# Shaping a minibinder against a DUF4274 domain

The target was a DUF4274 domain-containing protein from Erythrobacter sp. SG61-1L: MSAAAFALTGTSAAAADNLDCMSRPFEAGDQEVVDGFVRDFDLVEWSVTGGGEVLADVMNARADMCAIEFGWSDEAGTDAFLWLIGGFLEQGLKANAPISAEEIGRLEASFAAADEARLLRSMGPQIDPDFYGTAEPSDDDLIYLGGLLENSGVAATDENATFTGALLAARLTRIHWARVFAKN

The starting design was a 67-residue minibinder: MDYLLRIIIKLIKNFGKKKGIPEEFVDSVIEFLKTGNISSSSKMAIFQFYYFIYRDDFKEFIKKKKK

Modelled complex:
Amino acid sequence: MSAAAFALTGTSAAAADNLDCMSRPFEAGDQEVVDGFVRDFDLVEWSVTGGGEVLADVMNARADMCAIEFGWSDEAGTDAFLWLIGGFLEQGLKANAPISAEEIGRLEASFAAADEARLLRSMGPQIDPDFYGTAEPSDDDLIYLGGLLENSGVAATDENATFTGALLAARLTRIHWARVFAKN
Amino acid sequence: MDYLLRIIIKLIKNFGKKKGIPEEFVDSVIEFLKTGNISSSSKMAIFQFYYFIYRDDFKEFIKKKKK
């Protein structure tokens, strides 16, 4: 009775763990970079100019440190980076929202009540085309996404629609990349 | 590791595949990104250009739903 018989030594050891390392407090200078990004976030300006060069360096250094400490693959570190930037975007959006905290809560309740798999299929090609493919969402999927704002009772202005799409994208980015991280 | 560079390379490959851009052209762009010592600001701008393109689509379909 050989214990070595046919052992598929493909243990699932080292599926990545400790993603919360990315969220550990930053050193004071780096924390000021993070806090400044969140406090001053402007979706329109950011989407046009980029910005955040110093934040990207802070995030990359953090991912390197966590990867060394916990033995993450390069793939896992990449997933963790995307998870973290999704989190900072979500924080920046909420801190500078065109709507009240109560209205944000209604949007988030609408997202939570939605069919998550459908949300991920609809926005997934933007988030992770290697996983979801590159096809455009169907008209029915886009109508479903538009219904999220309508169902929340938040006024469907262009500004609120843009905010809602960005907030949903940031939320789904965190969900997706945490899951992919855990597989690497 | 330059995780942001890894990310934008993946996005550019997938954009090229989606648009049917010849693989050798896409590979040349990627080689330039790897060797051209581009700034973190430029990398972030590339990321933003490819990653958040659905914002206008979301707004457009809310308008369509109103009929």

The binder lay along a largely helical site. Its helix 1 crossed target T78, F81 and L82, while its helix 3 ran from target W46 toward L142 and A161. All structures and binding changes here were predicted by computation, not observed in experiments.

Each variant was made from, and compared with, the best design so far, called the working design.

## The two contacting helices

In D2N+I7K+F61E+K65F, D2 had grazed target N60, I7 had rested on target T78, F81 and L82, F61 on target L142, and K65 had paired with target E150. The variant was predicted to behave as a severely compromised binder. No reliable complex emerged, possibly because two charges landed on hydrophobic surfaces.

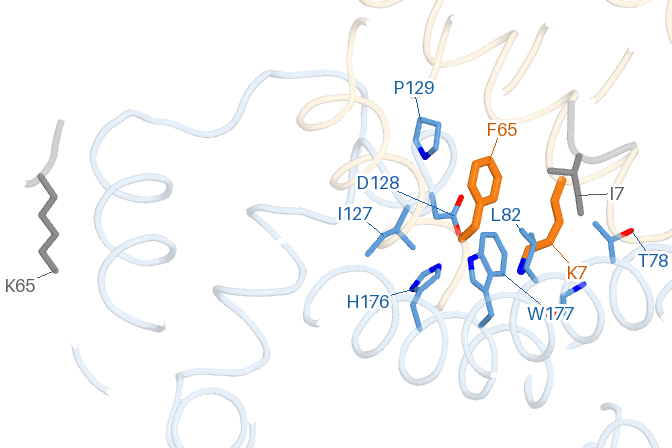
I7K and K65F overlaid on the earlier pose, with target T78 and L82 shown (old side chains gray, new orange, target residues blue). Dashes in these pictures mark polar contacts in a single prediction; some don't hold up in repeat predictions, and the text doesn't count them.

D2E+L4Y+Y51I changed D2 again, L4 on target F81, and Y51, which hydrogen-bonded to target T173 and W177. In summary, the prediction was a major setback. With no dependable pose, the cause remained unclear.

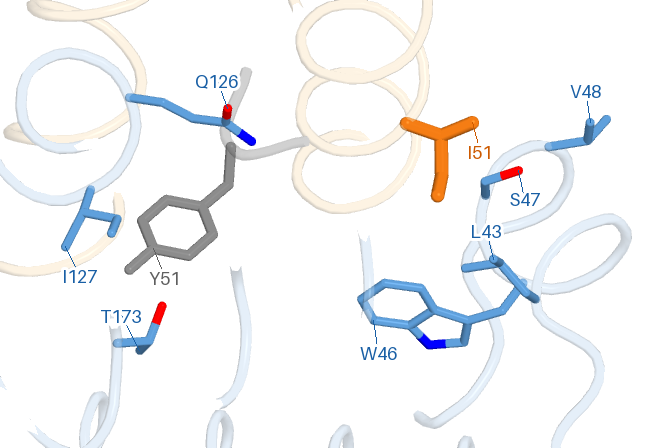
Y51I overlaid on the earlier pose, with target I127 and T173.

S40E+F47Y+F52L replaced a hydrogen-bond partner of target D57 and two rings lying against target W46. With these replacements, the binder was expected to hold the target less firmly. Both aromatic positions lost target W46, and E40 sat near target D57, so poorer packing and charge repulsion were plausible causes.

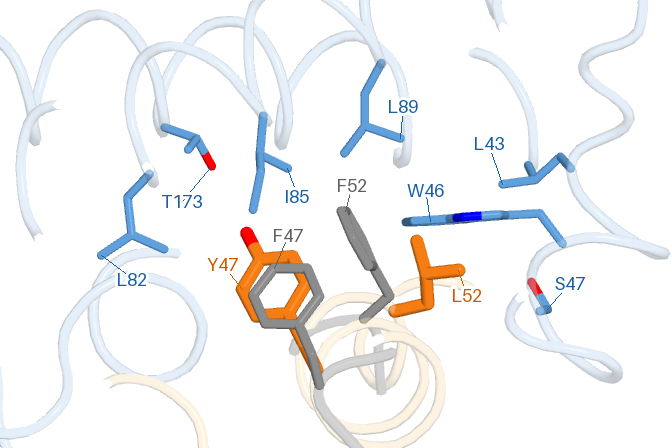
F47Y and F52L with target W46, I85 and L89.

In K18S+R55A, K18 had formed a salt bridge with target E136, and R55 had touched target L43 and S47. This variant was a stronger predicted binder and became the working design. S18 retained target T134, A55 met target A166, and binder Y51 reached target L89. A small residue at 55 may have let helix 3 settle closer.

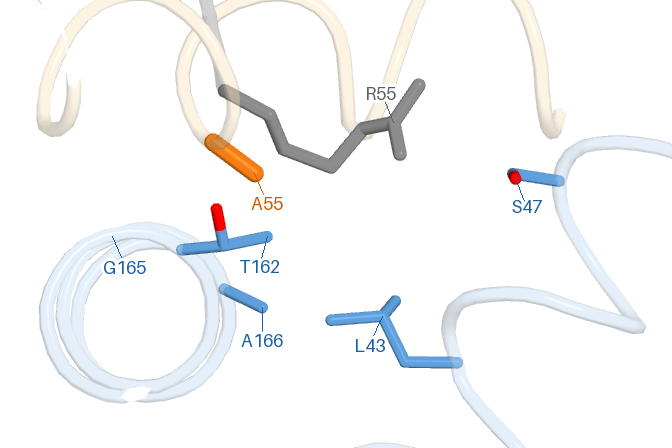
R55A with target L43, S47 and A166.

## The N-terminus and the start of helix 3

M1R+L4Y+Y50H altered M1 on target D74, L4 on target F81, and Y50, which had a backbone hydrogen bond with target Q126. The predicted effect on affinity was strongly detrimental. The binder found no convincing position. L4Y had now appeared in two losses, suggesting crowding, though it was never tested alone.

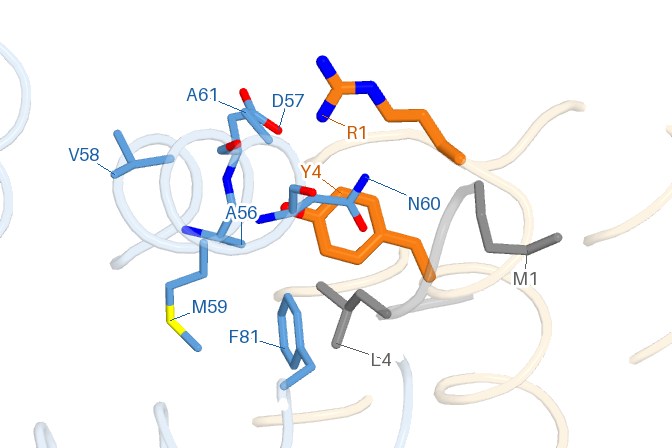
L4Y and M1R overlaid on the earlier pose, with target N60 and F81.

Y3Q+S40Y+S41N changed Y3, nestled among target A63, G77, T78 and F81, and two serines beside target E53. In the model it behaved as a badly compromised binder. Its placement was uncertain, and glutamine probably could not replace the broad surface of the ring.

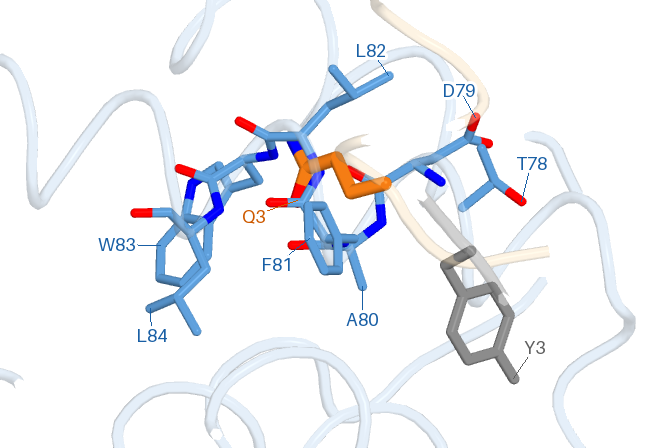
Y3Q overlaid on the earlier pose, with target T78 and F81.

In S40G+Q48D+K66M, S40 had hydrogen-bonded to target D57, Q48 had leaned on target W46, and K66 had brushed target A156. The computed outcome was a large setback. D48 gained a hydrogen bond to target W46 and M66 met target E150, but G40 made little contact. Glycine may have loosened the helix, and a carboxylate beside tryptophan may have been costly to strip of water.

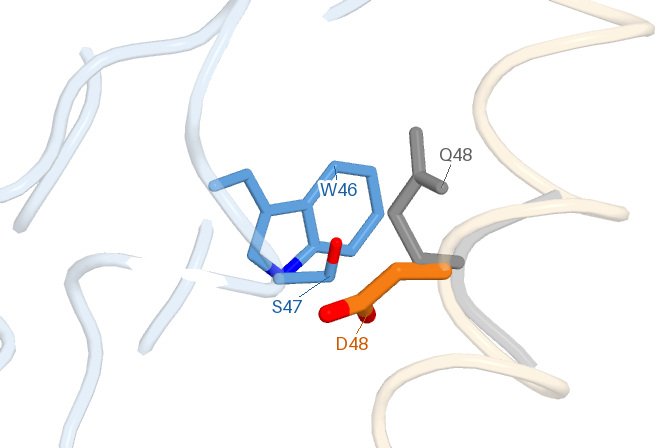
Q48D with target W46 and S47.

L4K+F47N+F61L replaced L4 on target F81, F47 on target W46 and I85, and F61 on target L142 and L145. The binder was predicted to hold the target far less firmly. No trustworthy pose remained, plausibly because three hydrophobic contacts became polar or smaller at once.

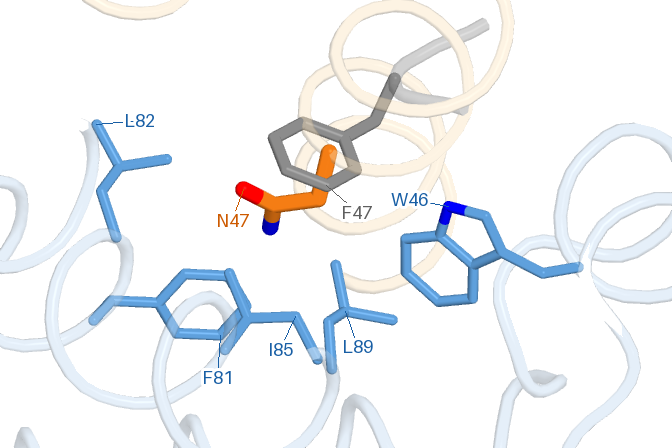
F47N with target W46, I85 and L89.

## Helix 1 and the middle of helix 3

In I7V+N14L+Y51F+I62L, I7 had touched target T78, F81 and L82, and N14 had hydrogen-bonded to target D130. Y51 had lain on target L89, and I62 on target L149 and A161. The variant was a stronger binder in the model, and all four replacements were carried forward.

The pose shifted. F51 sat among target L43, L89, L93, A166, A169 and A170, while L14 reached target W177, L62 met target L148 and T164, and V7 kept target F81 and L82. Removing the hydroxyl probably eased the ring's entry into a nonpolar pocket, although no single replacement could be credited.

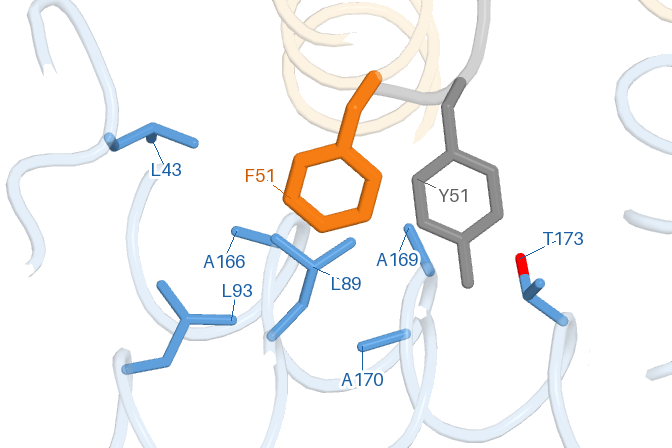
Y51F with target L43, L89, L93 and A169.

K10I+K17V+F58M changed K10, paired with target E75 and D79, K17, paired with target D130, and F58, which lay against target M123 and A169. The expected effect on affinity was very detrimental. No pose was well defined. Losing both lysines' salt bridges to this acidic surface was a likely cause.

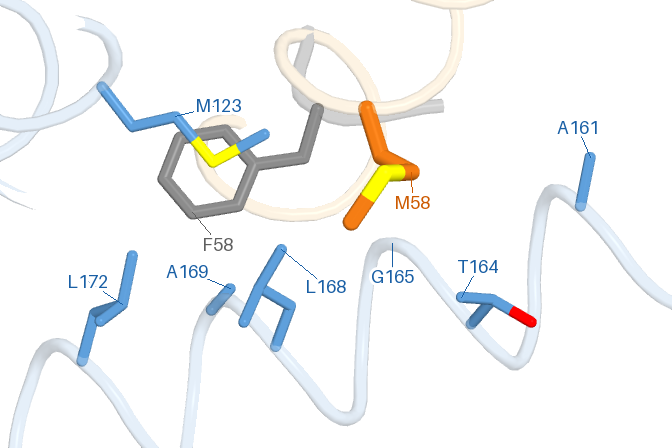
F58M overlaid on the earlier pose, with target M123, G165 and A169.

L4N+A55K replaced L4 on target F81 and A55 on target A166. The variant behaved as a heavily compromised binder in the prediction. N4 still touched target F81, but K55 found no lasting partner and the binder moved. Like the original arginine, lysine may have been too long for this spot.

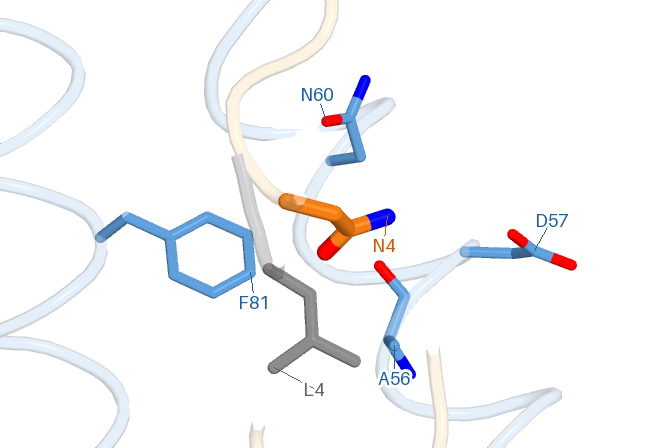
L4N with target A56, N60 and F81.

In M1F+K10R+L11F, M1 had touched target D74, K10 had bridged target E75 and D79, and L11 had rested on target L82. The prediction amounted to a serious setback. F1 kept target D74 and R10 kept both salt bridges, but R10 and F11 both lost target L82. The bulkier residues may have disturbed the seating of helix 1.

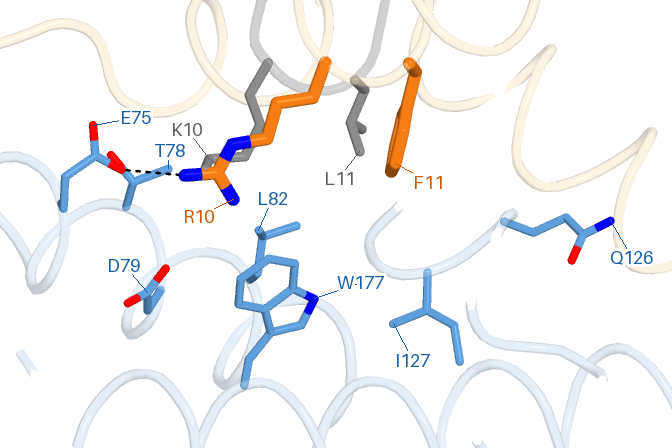
K10R and L11F with target E75, D79 and L82.

L14F+F51Y changed L14, on target P129 and W177, and F51 in its pocket. With this pair, the modelled binder held the target much less firmly. Y51 hydrogen-bonded to the backbone of target A166 but lost target L93 and A170, and F14 lost target W177. The new bond apparently did not repay the lost packing.

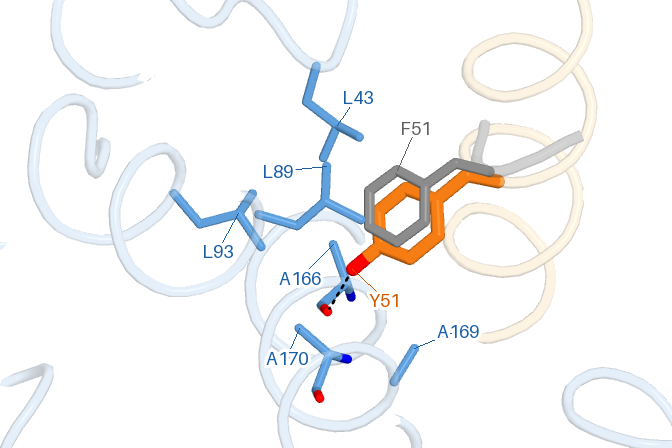
F51Y with target L89, L93 and A166.

F51S+A55S replaced the pocket's ring and the alanine against target A166. This variant was a far weaker predicted binder than the working design. It had no credible pose, probably because serine left the pocket empty and made the surface more polar.

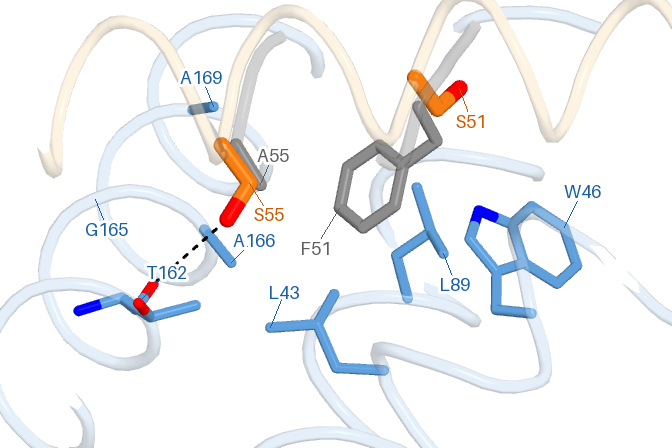
F51S and A55S with target L43, L89 and A166.

In Y3S+R6N+F47M+L62Y, Y3 had covered target F81, R6 had paired with target E75, F47 had touched target W46, I85 and L89, and L62 had met target L148. The computed effect on affinity was sharply detrimental. The complex could not be modelled reliably, and with four established contacts altered, the blame could not be divided.

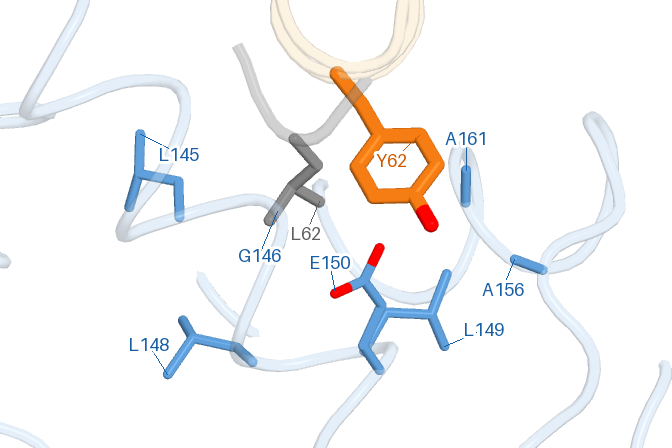
L62Y with target L145, L148 and L149.

## Helix 3 and the C-terminal tail

F58M+K64G+K67V changed F58, against target M123 and A169, K64, on target L142, and K67, which had no regular partner. It was predicted to behave as an improved binder and became the working design. M58 kept target M123, G165 and A169, G64 and V67 only skimmed the surface, and binder K59 gained a hydrogen bond to target T162. These contacts did not clearly explain the gain. Still, methionine was tolerated at 58, which pointed to the lysine replacements in the earlier K10I+K17V+F58M loss.

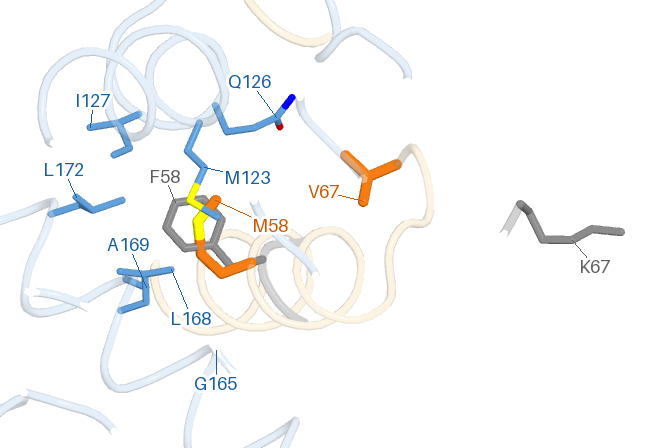
F58M and K67V with target M123, Q126 and A169.

In F15R+Q48M+Y54L, F15 had lacked a steady partner, Q48 had touched only target W46, and Y54 had lain on target Q126 and I127. In summary, the model showed an improvement, and the replacements were kept. M48 spread across target F37, F41, L43, W46, S47 and L89, R15 hydrogen-bonded to target Q126, and L54 added target A169. A flexible nonpolar chain at 48 probably suited this aromatic cluster better than glutamine or aspartate.

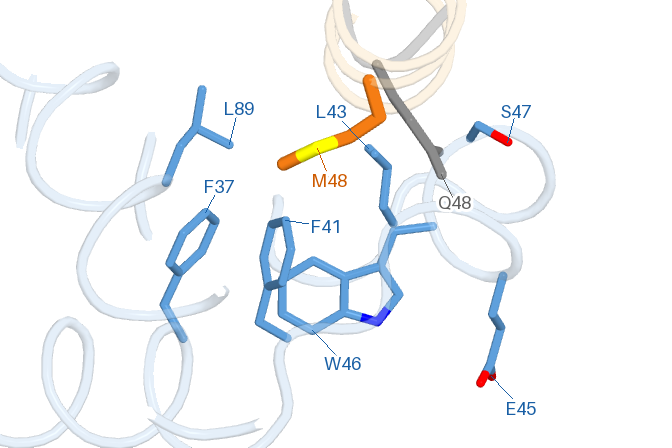
Q48M with target F37, F41 and W46.

K17R+F51M+V67I changed K17, paired with target D130, F51 in its pocket, and V67 on target Q126. The binder was expected to hold the target about as firmly, and the working design stayed. R17 and I67 kept those partners, while M51 touched only target L89 and A169. Methionine seemed an acceptable nonpolar filler, unless the other replacements masked a cost.

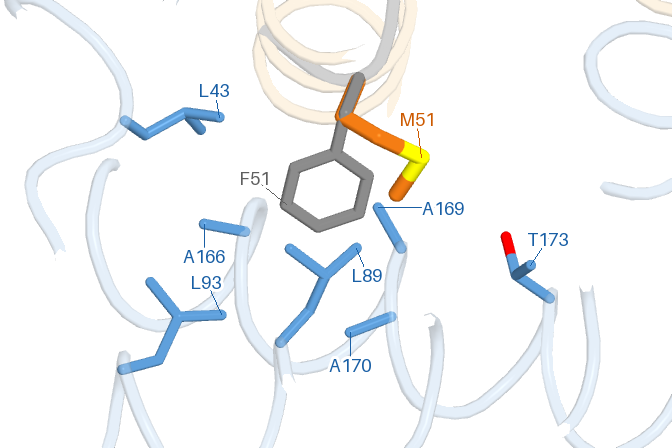
F51M with target L89, L93 and A169.

## The whole interface

The best design, predicted to bind far better than the start, carried I7V+N14L+F15R+K18S+Q48M+Y51F+Y54L+R55A+F58M+I62L+K64G+K67V: MDYLLRVIIKLIKLRGKSKGIPEEFVDSVIEFLKTGNISSSSKMAIFMFYFFILADDMKEFLKGKKV

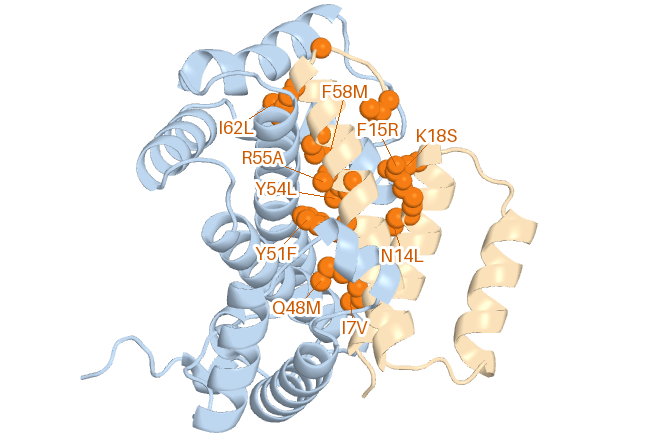
The final complex, target pale blue and binder pale orange, with side chains that differ from the start as orange spheres.

Because replacements always came in groups, each positional preference was an inference. On binder helix 3, the predictions favored a hydrophobic face: phenylalanine or perhaps methionine at 51 for the pocket around target L89, methionine at 48 near target W46, and a small alanine at 55 against target A166. F47, L54, M58, F61 and L62 extended that face.

On binder helix 1, they favored Y3 and L4 against target F81, with moderately sized aliphatic residues at 7, 11 and 14. Positive charges at 6, 10 and 17 matched target E75, D79 and D130, and R15 supplied a hydrogen bond to target Q126.

The predictions argued against charges on the nonpolar contacts, hydroxyl groups at binder position 51, long basic chains at 55, larger rings at 4, 11 and 14, and removing the lysines that faced the target's acids.